# Substitutions in an antibody Fv against a DUF4160 protein

The target was a bacterial DUF4160 domain-containing protein, or possibly one domain of it.

Target sequence: MPTVLRVGPYRFYFYSEEGKEPPHVHVEAGEKKAKYWITPVELQKNEGFRSGERREIEQILHQNLTSILSKWNEYFKINTD

Starting Fv: VH: QVQLVQSGAEVKKPGASVKVSCKASGYDFEEYSMHWVRQAPGQGLEWMGYISSRIGKTNYHQNFKDRVTMTRDTSISTAYMELSRLRSDDTAVYYCARNVHEEEEGKNSPPWGQGTTVTVSS VL: DIVMSQSPSSLSASVGDRVTITCKSSQSSQFAHILQGLAAWYQQKPGKSPKLLIYWASNRYSGVPDRFSGSGSGTDFTLTISSLQPEDFATYYCQQAFLRWTFGQGTKLEIK

Modelled complex:
Amino acid sequence: MPTVLRVGPYRFYFYSEEGKEPPHVHVEAGEKKAKYWITPVELQKNEGFRSGERREIEQILHQNLTSILSKWNEYFKINTD
Amino acid sequence: QVQLVQSGAEVKKPGASVKVSCKASGYDFEEYSMHWVRQAPGQGLEWMGYISSRIGKTNYHQNFKDRVTMTRDTSISTAYMELSRLRSDDTAVYYCARNVHEEEEGKNSPPWGQGTTVTVSS
Amino acid sequence: DIVMSQSPSSLSASVGDRVTITCKSSQSSQFAHILQGLAAWYQQKPGKSPKLLIYWASNRYSGVPDRFSGSGSGTDFTLTISSLQPEDFATYYCQQAFLRWTFGQGTKLEIK
Repeated sequence: MPTVLRVGPYRFYFYSEEGKEPPHVHVEAGEKKAKYWITPVELQKNEGFRSGERREIEQILHQNLTSILSKWNEYFKINTD
Repeated sequence: QVQLVQSGAEVKKPGASVKVSCKASGYDFEEYSMHWVRQAPGQGLEWMGYISSRIGKTNYHQNFKDRVTMTRDTSISTAYMELSRLRSDDTAVYYCARNVHEEEEGKNSPPWGQGTTVTVSS
Repeated sequence: DIVMSQSPSSLSASVGDRVTITCKSSQSSQFAHILQGLAAWYQQKPGKSPKLLIYWASNRYSGVPDRFSGSGSGTDFTLTISSLQPEDFATYYCQQAFLRWTFGQGTKLEIK
């Protein structure tokens, strides 16, 4: 589960489970977890993050979107080819 | 039931602006971005851009970047698209639409709004 | 810019026929793995908004008949109607949703 980005308390990472899902990223902070689609940024599943934290996470994702998508493509190219 | 209901048809002169509304119901408005797509008579679908409903961040197609403004009001679950400096070739049906998420929570994905006809004529 | 090249532009077929519509993305192979999860197919009838048929290249949307199927990966995508019905008269669009939505030019399907 490679780390893609760390900002403040948030660790963003890819989960390597096989599937035909659109690009997405997981985020954790302590025991809190969430999954976001990234084309565009949309919450898929939330476990413990509050509304203010979700707003912060979305802002971080929007700011880093091109980099995260590039890393997604590189990661899954290596692991699926 | 998920619905996207758009404002009514508009007739405009070249040089004017138009603002189309799209009211969402039946789902959590802030969890989905809103896209805007137009279709000129007899033509295909042309994407204009999207707005993040939660944070208001926008992404506009280059062809519209200088003339389009997308906004939303989360308190009434409504998105807006305003196109300025209208030309006759802006005559089209304008749609709002959202992405498909998986159906994990039993939500129906909203298809598209019913469309808003904008006619620009001299 | 990404272009979705859809073919054919029009097609006439009979009830019961198997119909295939193809779509090819001009997107660089750099993004090929992203494209697999972002392809969709829409049906549009005159005077109506587009209706989603297939998402994520091959997943049939809720309520869509089993005769519709999608396939493809990388830059090449296919919509197949296995046994054409009279209500399938429509225009069909492929779509790719990488960062922005890009639509194919459309395929007008006419039933003989």

Every structure and binding effect described here was computed, not measured. Numbering is sequential along each chain rather than by an antibody scheme. Binder residues are marked VH or VL, and unmarked residues belong to the target.

The site included a loop at E21–P23, a strand-and-loop stretch from W37 to Q44, and a helical surface from R54 to N73 leading into the C-terminal tail. In the starting model, VH covered the strands and the helix around E58, while VL lay over P22, P23, W72 and the tail. This design was the first lead, and each mutant was built on the current lead and compared with it.

## 1. VH Y50V / VL F98Y

VH Y50 in CDR-H2 rested against P40, and VL F98 in CDR-L3 grazed L69. With both substitutions applied, contact with the target was expected to weaken greatly.

The mutant had no reliable docked structure and was dropped. Aromatic rings stack well on proline, so valine may have removed a support at P40, though the two changes were not tested separately.

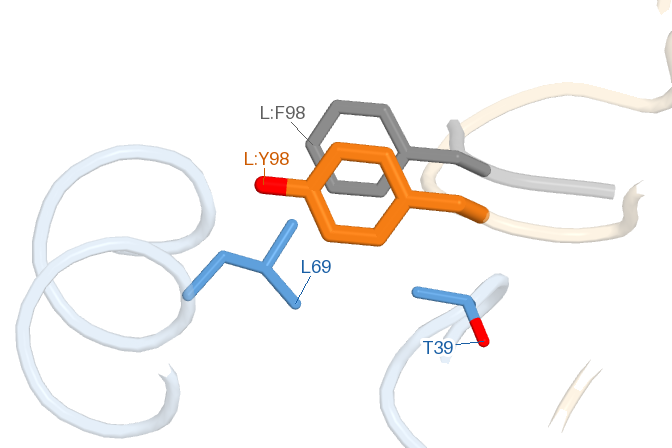
VL F98Y overlaid on the lead's pose near T39 and L69, with the old side chain gray, the new one orange and target residues blue. Only one of the repeated predictions is pictured each time, with dashes for its possible hydrogen bonds; the text goes by what most predictions agree on, which may be fewer bonds.

## 2. VH S52N / VH N99K

VH S52 in CDR-H2 lay just within reach of E58 and H62, while VH N99 in CDR-H3 brushed T39, P40 and E42. The predicted effect on binding was a severe impairment.

The Fv could not be placed with confidence, and the lead stood. Lysine might have paired with E42, but longer side chains perhaps did not fit at positions already so near the target.

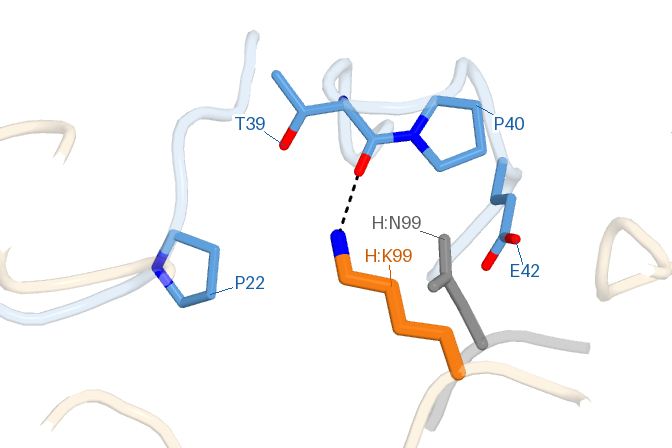
VH N99K with target P22, T39, P40 and E42.

## 3. VH N99Q / VL G37D

VH N99 lightly touched T39, P40 and E42, and VL G37 in CDR-L1 skimmed K20, E21 and P22. Modeling suggested that this pair loosened binding greatly versus the current lead.

No dependable pose emerged, and neither change was kept. Aspartate could have been repelled by E21, and glutamine, like lysine, may have been too long for VH 99.

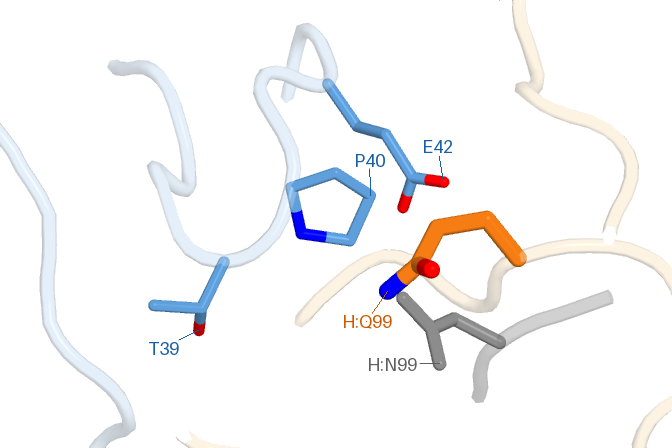
VH N99Q overlaid on the lead's pose beside target T39, P40 and E42.

## 4. VH R54Y / VL S58T

VH R54 in CDR-H2 lay against E58, formed a salt bridge with it and made a backbone hydrogen bond to R55. VL S58 in CDR-L2 had no consistent contact. Relative to the current lead, the predicted interaction was far weaker.

The binding geometry was uncertain, and the mutant was discarded. A rigid ring plausibly fitted the helix less well than a flexible arginine, besides giving up the charge pair.

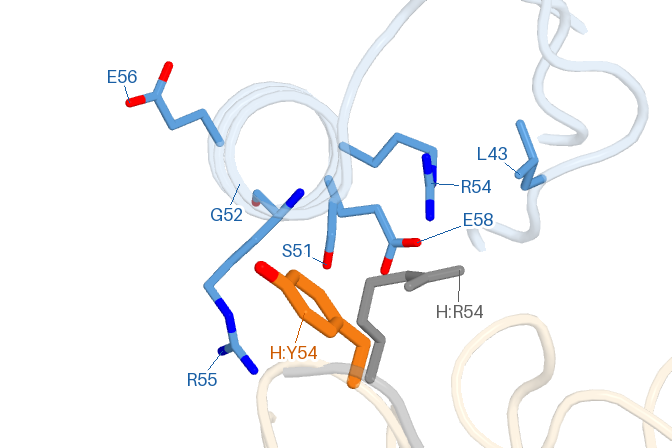
VH R54Y overlaid on the lead's pose near target L43, R54, R55 and E58.

## 5. VH S33R / VH E104R / VL S58G

VH S33 in CDR-H1 hydrogen-bonded to E42 through its backbone. Neither VH E104 in CDR-H3 nor VL S58 steadily touched the target. Once all three were replaced, binding was expected to weaken sharply.

There was no trustworthy pose to inspect, and the lead was unchanged. Arginine complements E42 in charge, but its bulk at VH 33 may have prevented the close approach that a backbone bond requires.

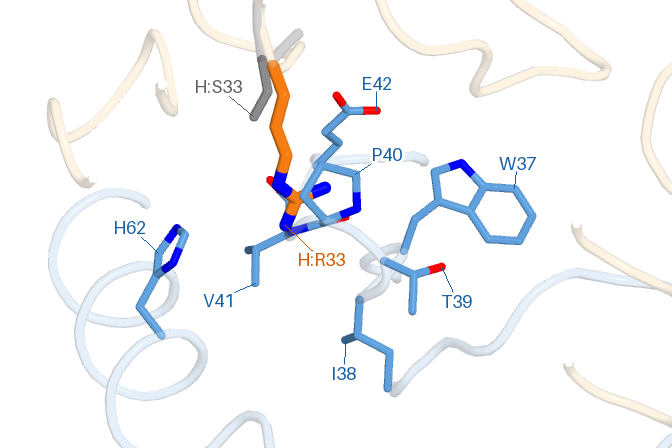
VH S33R overlaid on the lead's pose near target W37, P40, V41, E42 and H62.

## 6. VL H33N / VL G37L

In CDR-L1, VL H33 leaned on F76 and K77 and hydrogen-bonded to T80, while VL G37 only skirted K20–P22. The computed effect on binding was a large improvement, and this mutant became the current lead.

VL N33 hydrogen-bonded to the backbones of N73 and F76, bonded to N73 through its own backbone, and lay against N73, F76 and K77. VL L37 reached W72. Nearby, VL F31 and VL F98 settled onto L69, and VL I34 gained a backbone bond to N73. The small amide probably suited the exposed backbone at the helix end, while leucine added nonpolar contact. The share of each was unknown.

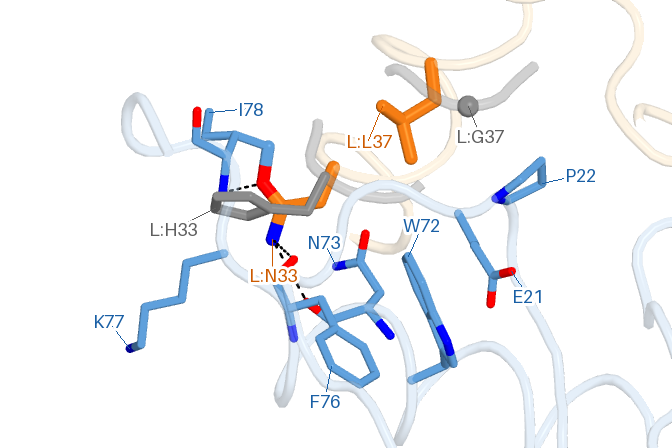
VL H33N / VL G37L with target E21, P22, W72, N73, F76 and K77.

## 7. VL I34T / VL F98I / VL L99D

VL I34 in CDR-L1 nestled among P23, L69, W72 and N73. In CDR-L3, VL F98 touched T39 and L69, and VL L99 covered those two plus P40 and L65. The modeled complex suggested looser binding than in the current lead, which was retained.

VL T34 kept only P23, VL I98 kept only T39, and VL D99 made just glancing contact. CDR-L1 also lost backbone bonds to N73 and the contact of VL F31 with L69. Smaller or more polar side chains apparently left this hydrophobic patch poorly covered.

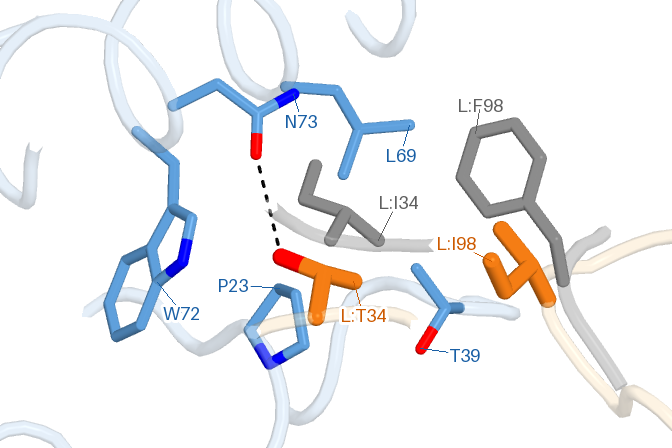
VL I34T / VL F98I with target P23, T39, L69, W72 and N73.

## 8. VH S52T / VH I55E

VH S52 grazed E58 and H62, and its CDR-H2 neighbor VH I55 lay along R55, E58, Q59 and H62. Compared with the current lead, these substitutions made the computed interaction far weaker, and they were dropped.

VH E55 touched only E58, placing two negative charges together, while VH T52 brushed P40 and V41. VH R54 picked up L43 but lost its backbone bond to R55 and its packing against E58, and VH E31 left L43. Charge repulsion likely disturbed the loop's fit.

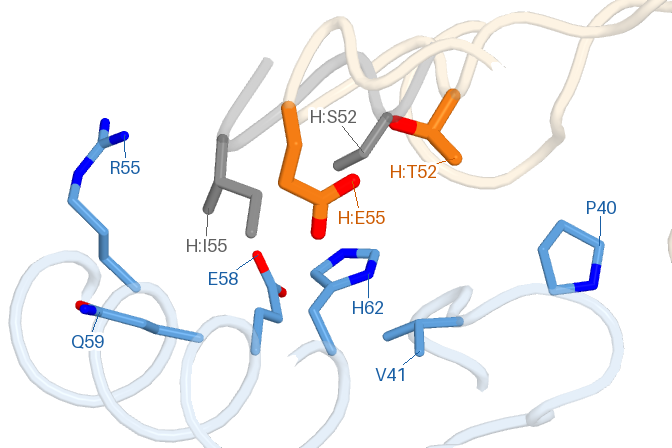
VH S52T / VH I55E with target P40, V41, R55, E58, Q59 and H62.

## 9. VH R54N / VL F31S

VH R54 rested on target R54 and was salt-bridged to E58. VL F31 in CDR-L1 covered L69 and S70. With this pair applied, contact was predicted to weaken greatly.

The model gave no settled arrangement, so the lead remained. Both replacements were short and polar, and may have removed packing from two parts of the helical surface at once.

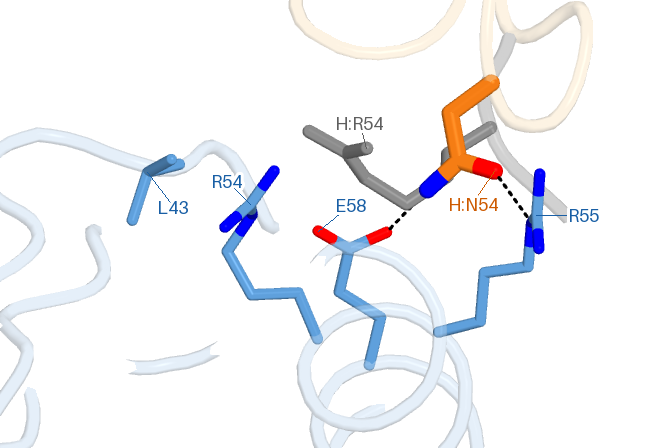
VH R54N with target L43, R54, R55 and E58.

## 10. VH H101D / VL N33L / VL I34E

VH H101 in CDR-H3 lay on W37 and hydrogen-bonded to E42. VL N33 bonded to N73 and F76, and VL I34 sat among P23, L69, W72 and N73. The prediction for binding was a severe impairment.

No pose was credible, and all three were discarded. Plausible costs were an aspartate facing E42, a glutamate in nonpolar surroundings and a leucine side chain unable to form hydrogen bonds.

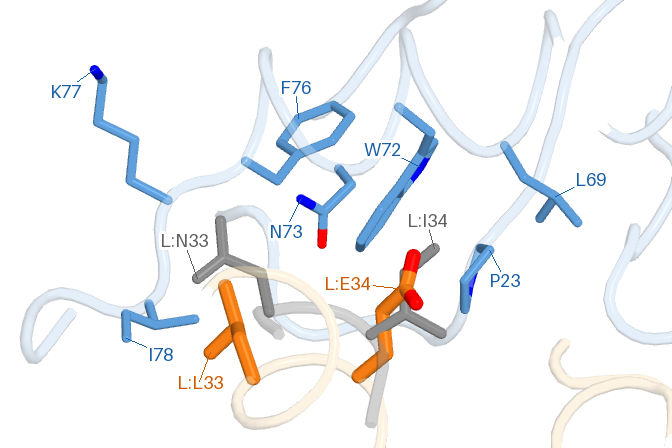
VL N33L / VL I34E overlaid on the lead's pose near target P23, L69, W72, N73 and F76.

## 11. VH I55V / VL N33E

VH I55 spanned R55, E58, Q59 and H62, while VL N33 engaged N73, F76 and K77. The modeled complex suggested about the same binding as the current lead, which stayed in place.

VH V55 retained Q59 and H62, but VL E33 merely grazed K77. VL I34 lost L69 and its backbone bond to N73, and VL L37 left W72, while VL F31 gained N73. The contacts did not explain why these losses cost so little.

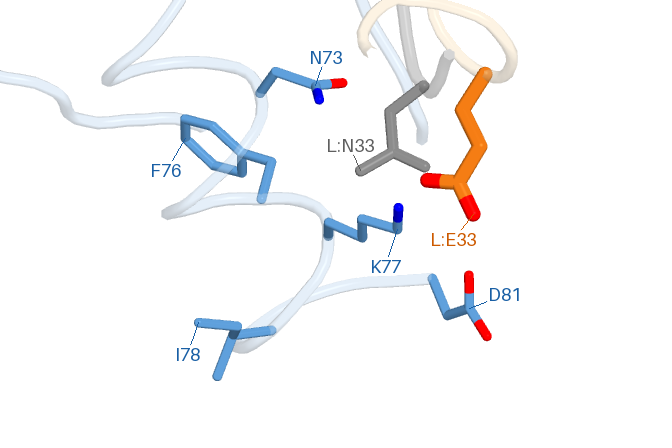
VL N33E with target N73, F76, K77, I78 and D81.

## 12. VH E31F / VH E103T

VH E31 in CDR-H1 leaned on L43, and VH E103 in CDR-H3 just reached Q44. Relative to the current lead, the interaction was predicted to be far weaker.

The complex could not be modeled reliably, and the mutant was set aside. Phenylalanine often pairs well with leucine, but the ring may have been too bulky at this strand. An effect of VH E103T on its loop was also possible.

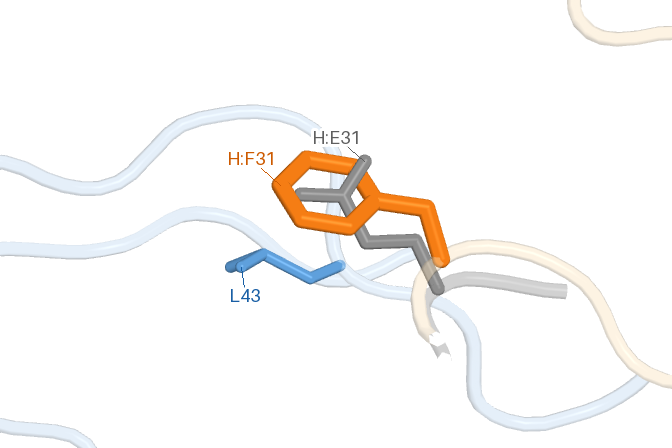
VH E31F with target L43.

## 13. VH S33A / VH E102R

VH S33 made its backbone bond to E42, and VH E102 in CDR-H3 sat near the similarly charged E21. With these substitutions applied, binding was expected to strengthen, and both were carried forward.

VH A33 preserved the backbone bond, which needed no hydroxyl. VH R102 found no steady partner, so relief of repulsion from E21 was a likelier explanation than a new salt bridge. Alanine may also have contributed.

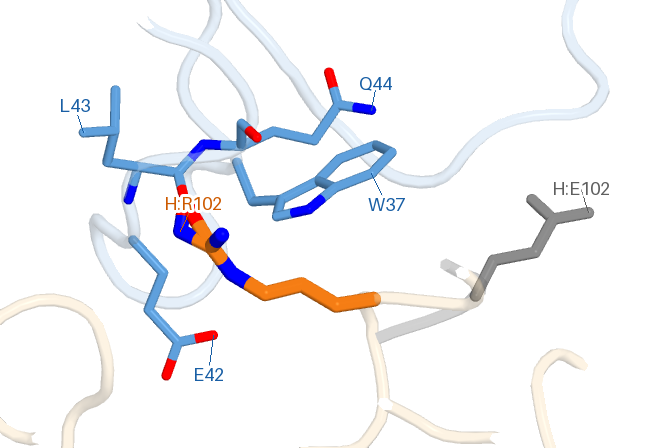
VH E102R with target W37, E42, L43 and Q44.

## 14. VH E31D / VH I55V / VH K57I

VH E31 touched L43 but lay near the acidic E58. VH I55 contacted E58, Q59 and H62, and VH K57 in CDR-H2 rested on H62. The computed effect on binding was an improvement, making this the current lead.

VH D31 kept L43, added a backbone-to-backbone hydrogen bond with it and no longer sat close to E58. VH V55 covered R55, E58 and Q59, while VH I57 lay on H62. VH A33 gained packing against E42, VL Q36 against I78 and VL W56 against E21. The shorter acid may have eased repulsion, and isoleucine offered H62 an uncharged surface, but no substitution was tested alone.

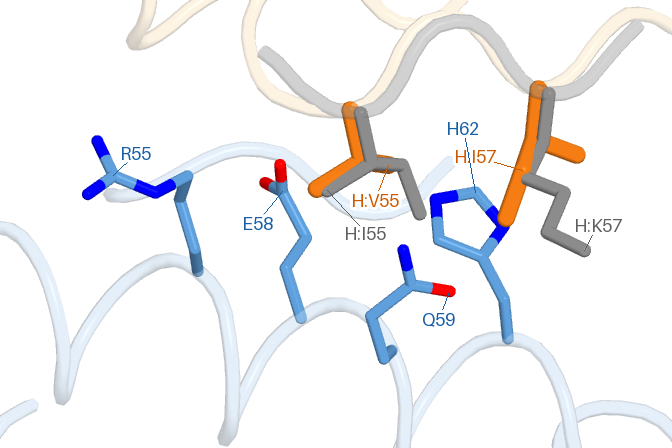
VH I55V / VH K57I with target R55, E58, Q59 and H62.

## 15. VH Y50T / VH R102G / VL L38D

VH Y50 sat on P40, VH R102 brushed Q44, and VL L38 in CDR-L1 covered P22, P23 and T39. Modeling suggested that the set loosened binding greatly versus the current lead, and it was not kept.

VH T50 and VH G102 had no lasting contacts, and VL D38 only skimmed its former partners. VL W56 gained W37, but VH V55 lost E58, VL F31 lost L69, and VH N99 lost a hydrogen bond to the T39 backbone. Uncovering the prolines was the likely cost, consistent with VH Y50V earlier.

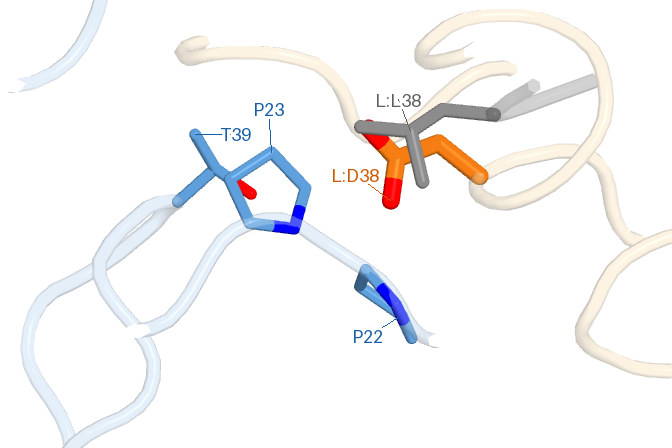
VL L38D with target P22, P23 and T39.

## 16. VH R54M / VL N33Y

VH R54 lay along target R54, R55 and E58, salt-bridging the last. VL N33 bonded to N73 and touched K77 and I78. Relative to the current lead, the predicted interaction was neither clearly stronger nor weaker, so the lead stood.

VH M54 stayed against R55 and E58. VL Y33 kept a backbone bond to N73 and spread over W72, F76, K77 and T80, while VH V55 lost E58 and VL Q36 lost I78. Methionine gave up the salt bridge but also removed a positive charge beside target R54. These effects may have balanced, or tyrosine may have offset a loss.

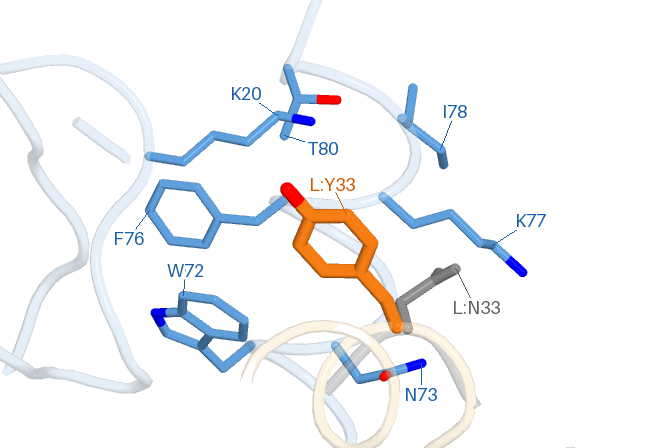
VL N33Y with target W72, N73, F76, K77, I78 and T80.

## 17. VH A33Q / VL N33E

VH A33 sat against E42 and bonded to it through the backbone, while VL N33 engaged N73, K77 and I78. With both replaced, binding was expected to weaken, and the mutant was dropped.

VH Q33 kept its E42 contacts and added P40 and a hydrogen bond to the V41 backbone, but VL E33 scarcely reached N73 and K77. VH N99 lost its T39 bond, VL F31 lost S70 and VL I34 lost L69, though VL W56 gained W37. Since VL N33E had been tolerated in mutant 11, glutamine's bulk may have shifted the interface, although the backgrounds differed.

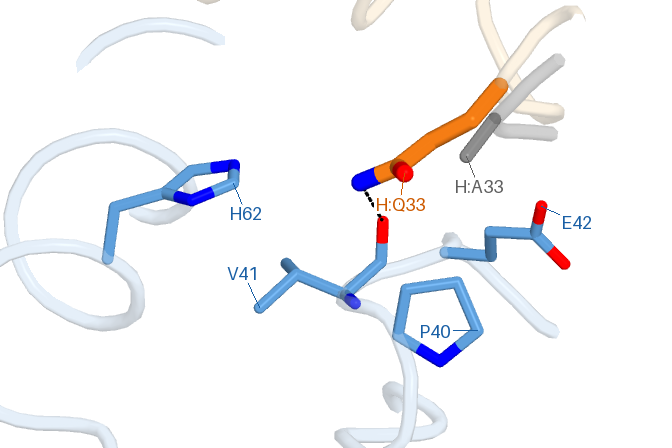
VH A33Q with target P40, V41, E42 and H62.

## The final design

Mutant 14 was the best overall, with far better predicted binding than the start and a confidently modeled interface. It carried VH E31D/S33A/I55V/K57I/E102R and VL H33N/G37L.

Final Fv: VH: QVQLVQSGAEVKKPGASVKVSCKASGYDFEDYAMHWVRQAPGQGLEWMGYISSRVGITNYHQNFKDRVTMTRDTSISTAYMELSRLRSDDTAVYYCARNVHREEEGKNSPPWGQGTTVTVSS VL: DIVMSQSPSSLSASVGDRVTITCKSSQSSQFANILQLLAAWYQQKPGKSPKLLIYWASNRYSGVPDRFSGSGSGTDFTLTISSLQPEDFATYYCQQAFLRWTFGQGTKLEIK

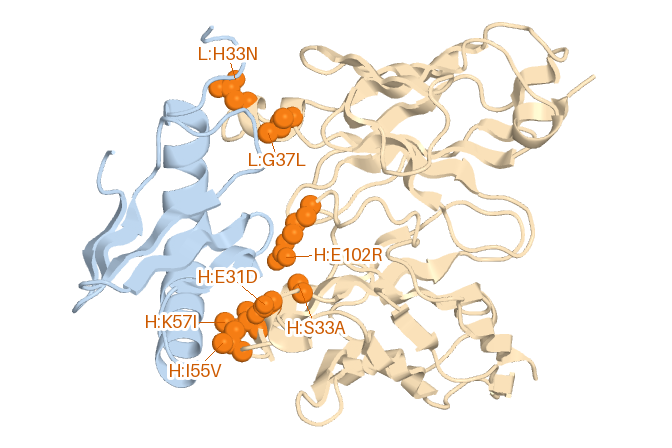
The whole final complex, with the target pale blue, the binder pale orange and side chains that differ from the start as orange spheres.

## What this target wants from a binder

Because substitutions always came in groups, preferences at single positions remained inferences. The predictions favored broad nonpolar coverage of P22, P23, P40, L65, L69 and W72, supplied by aromatics at VH 50, VL 31, VL 56 and VL 98 and by leucine or isoleucine at VL 34, VL 37, VL 38 and VL 99. Along R54–H62, they favored a long, flexible side chain at VH 54 and branched hydrophobic ones at VH 55 and VH 57.

Around this packing, the favored polar contacts often involved backbone atoms. Aspartate at VH 31 met L43, a small residue at VH 33 met E42, and asparagine at VH 99 met T39, while histidine at VH 101 engaged W37 and E42. Asparagine at VL 33 suited the helix end at N73, though tyrosine and, in one pairing, glutamate were tolerated.

The predictions disfavored acids on the hydrophobic patch or close to E21, E42 and E58. They also went against mutants that added bulk at VH 31, VH 33, VH 52 or VH 99, or that shrank the side chains covering the prolines and L69.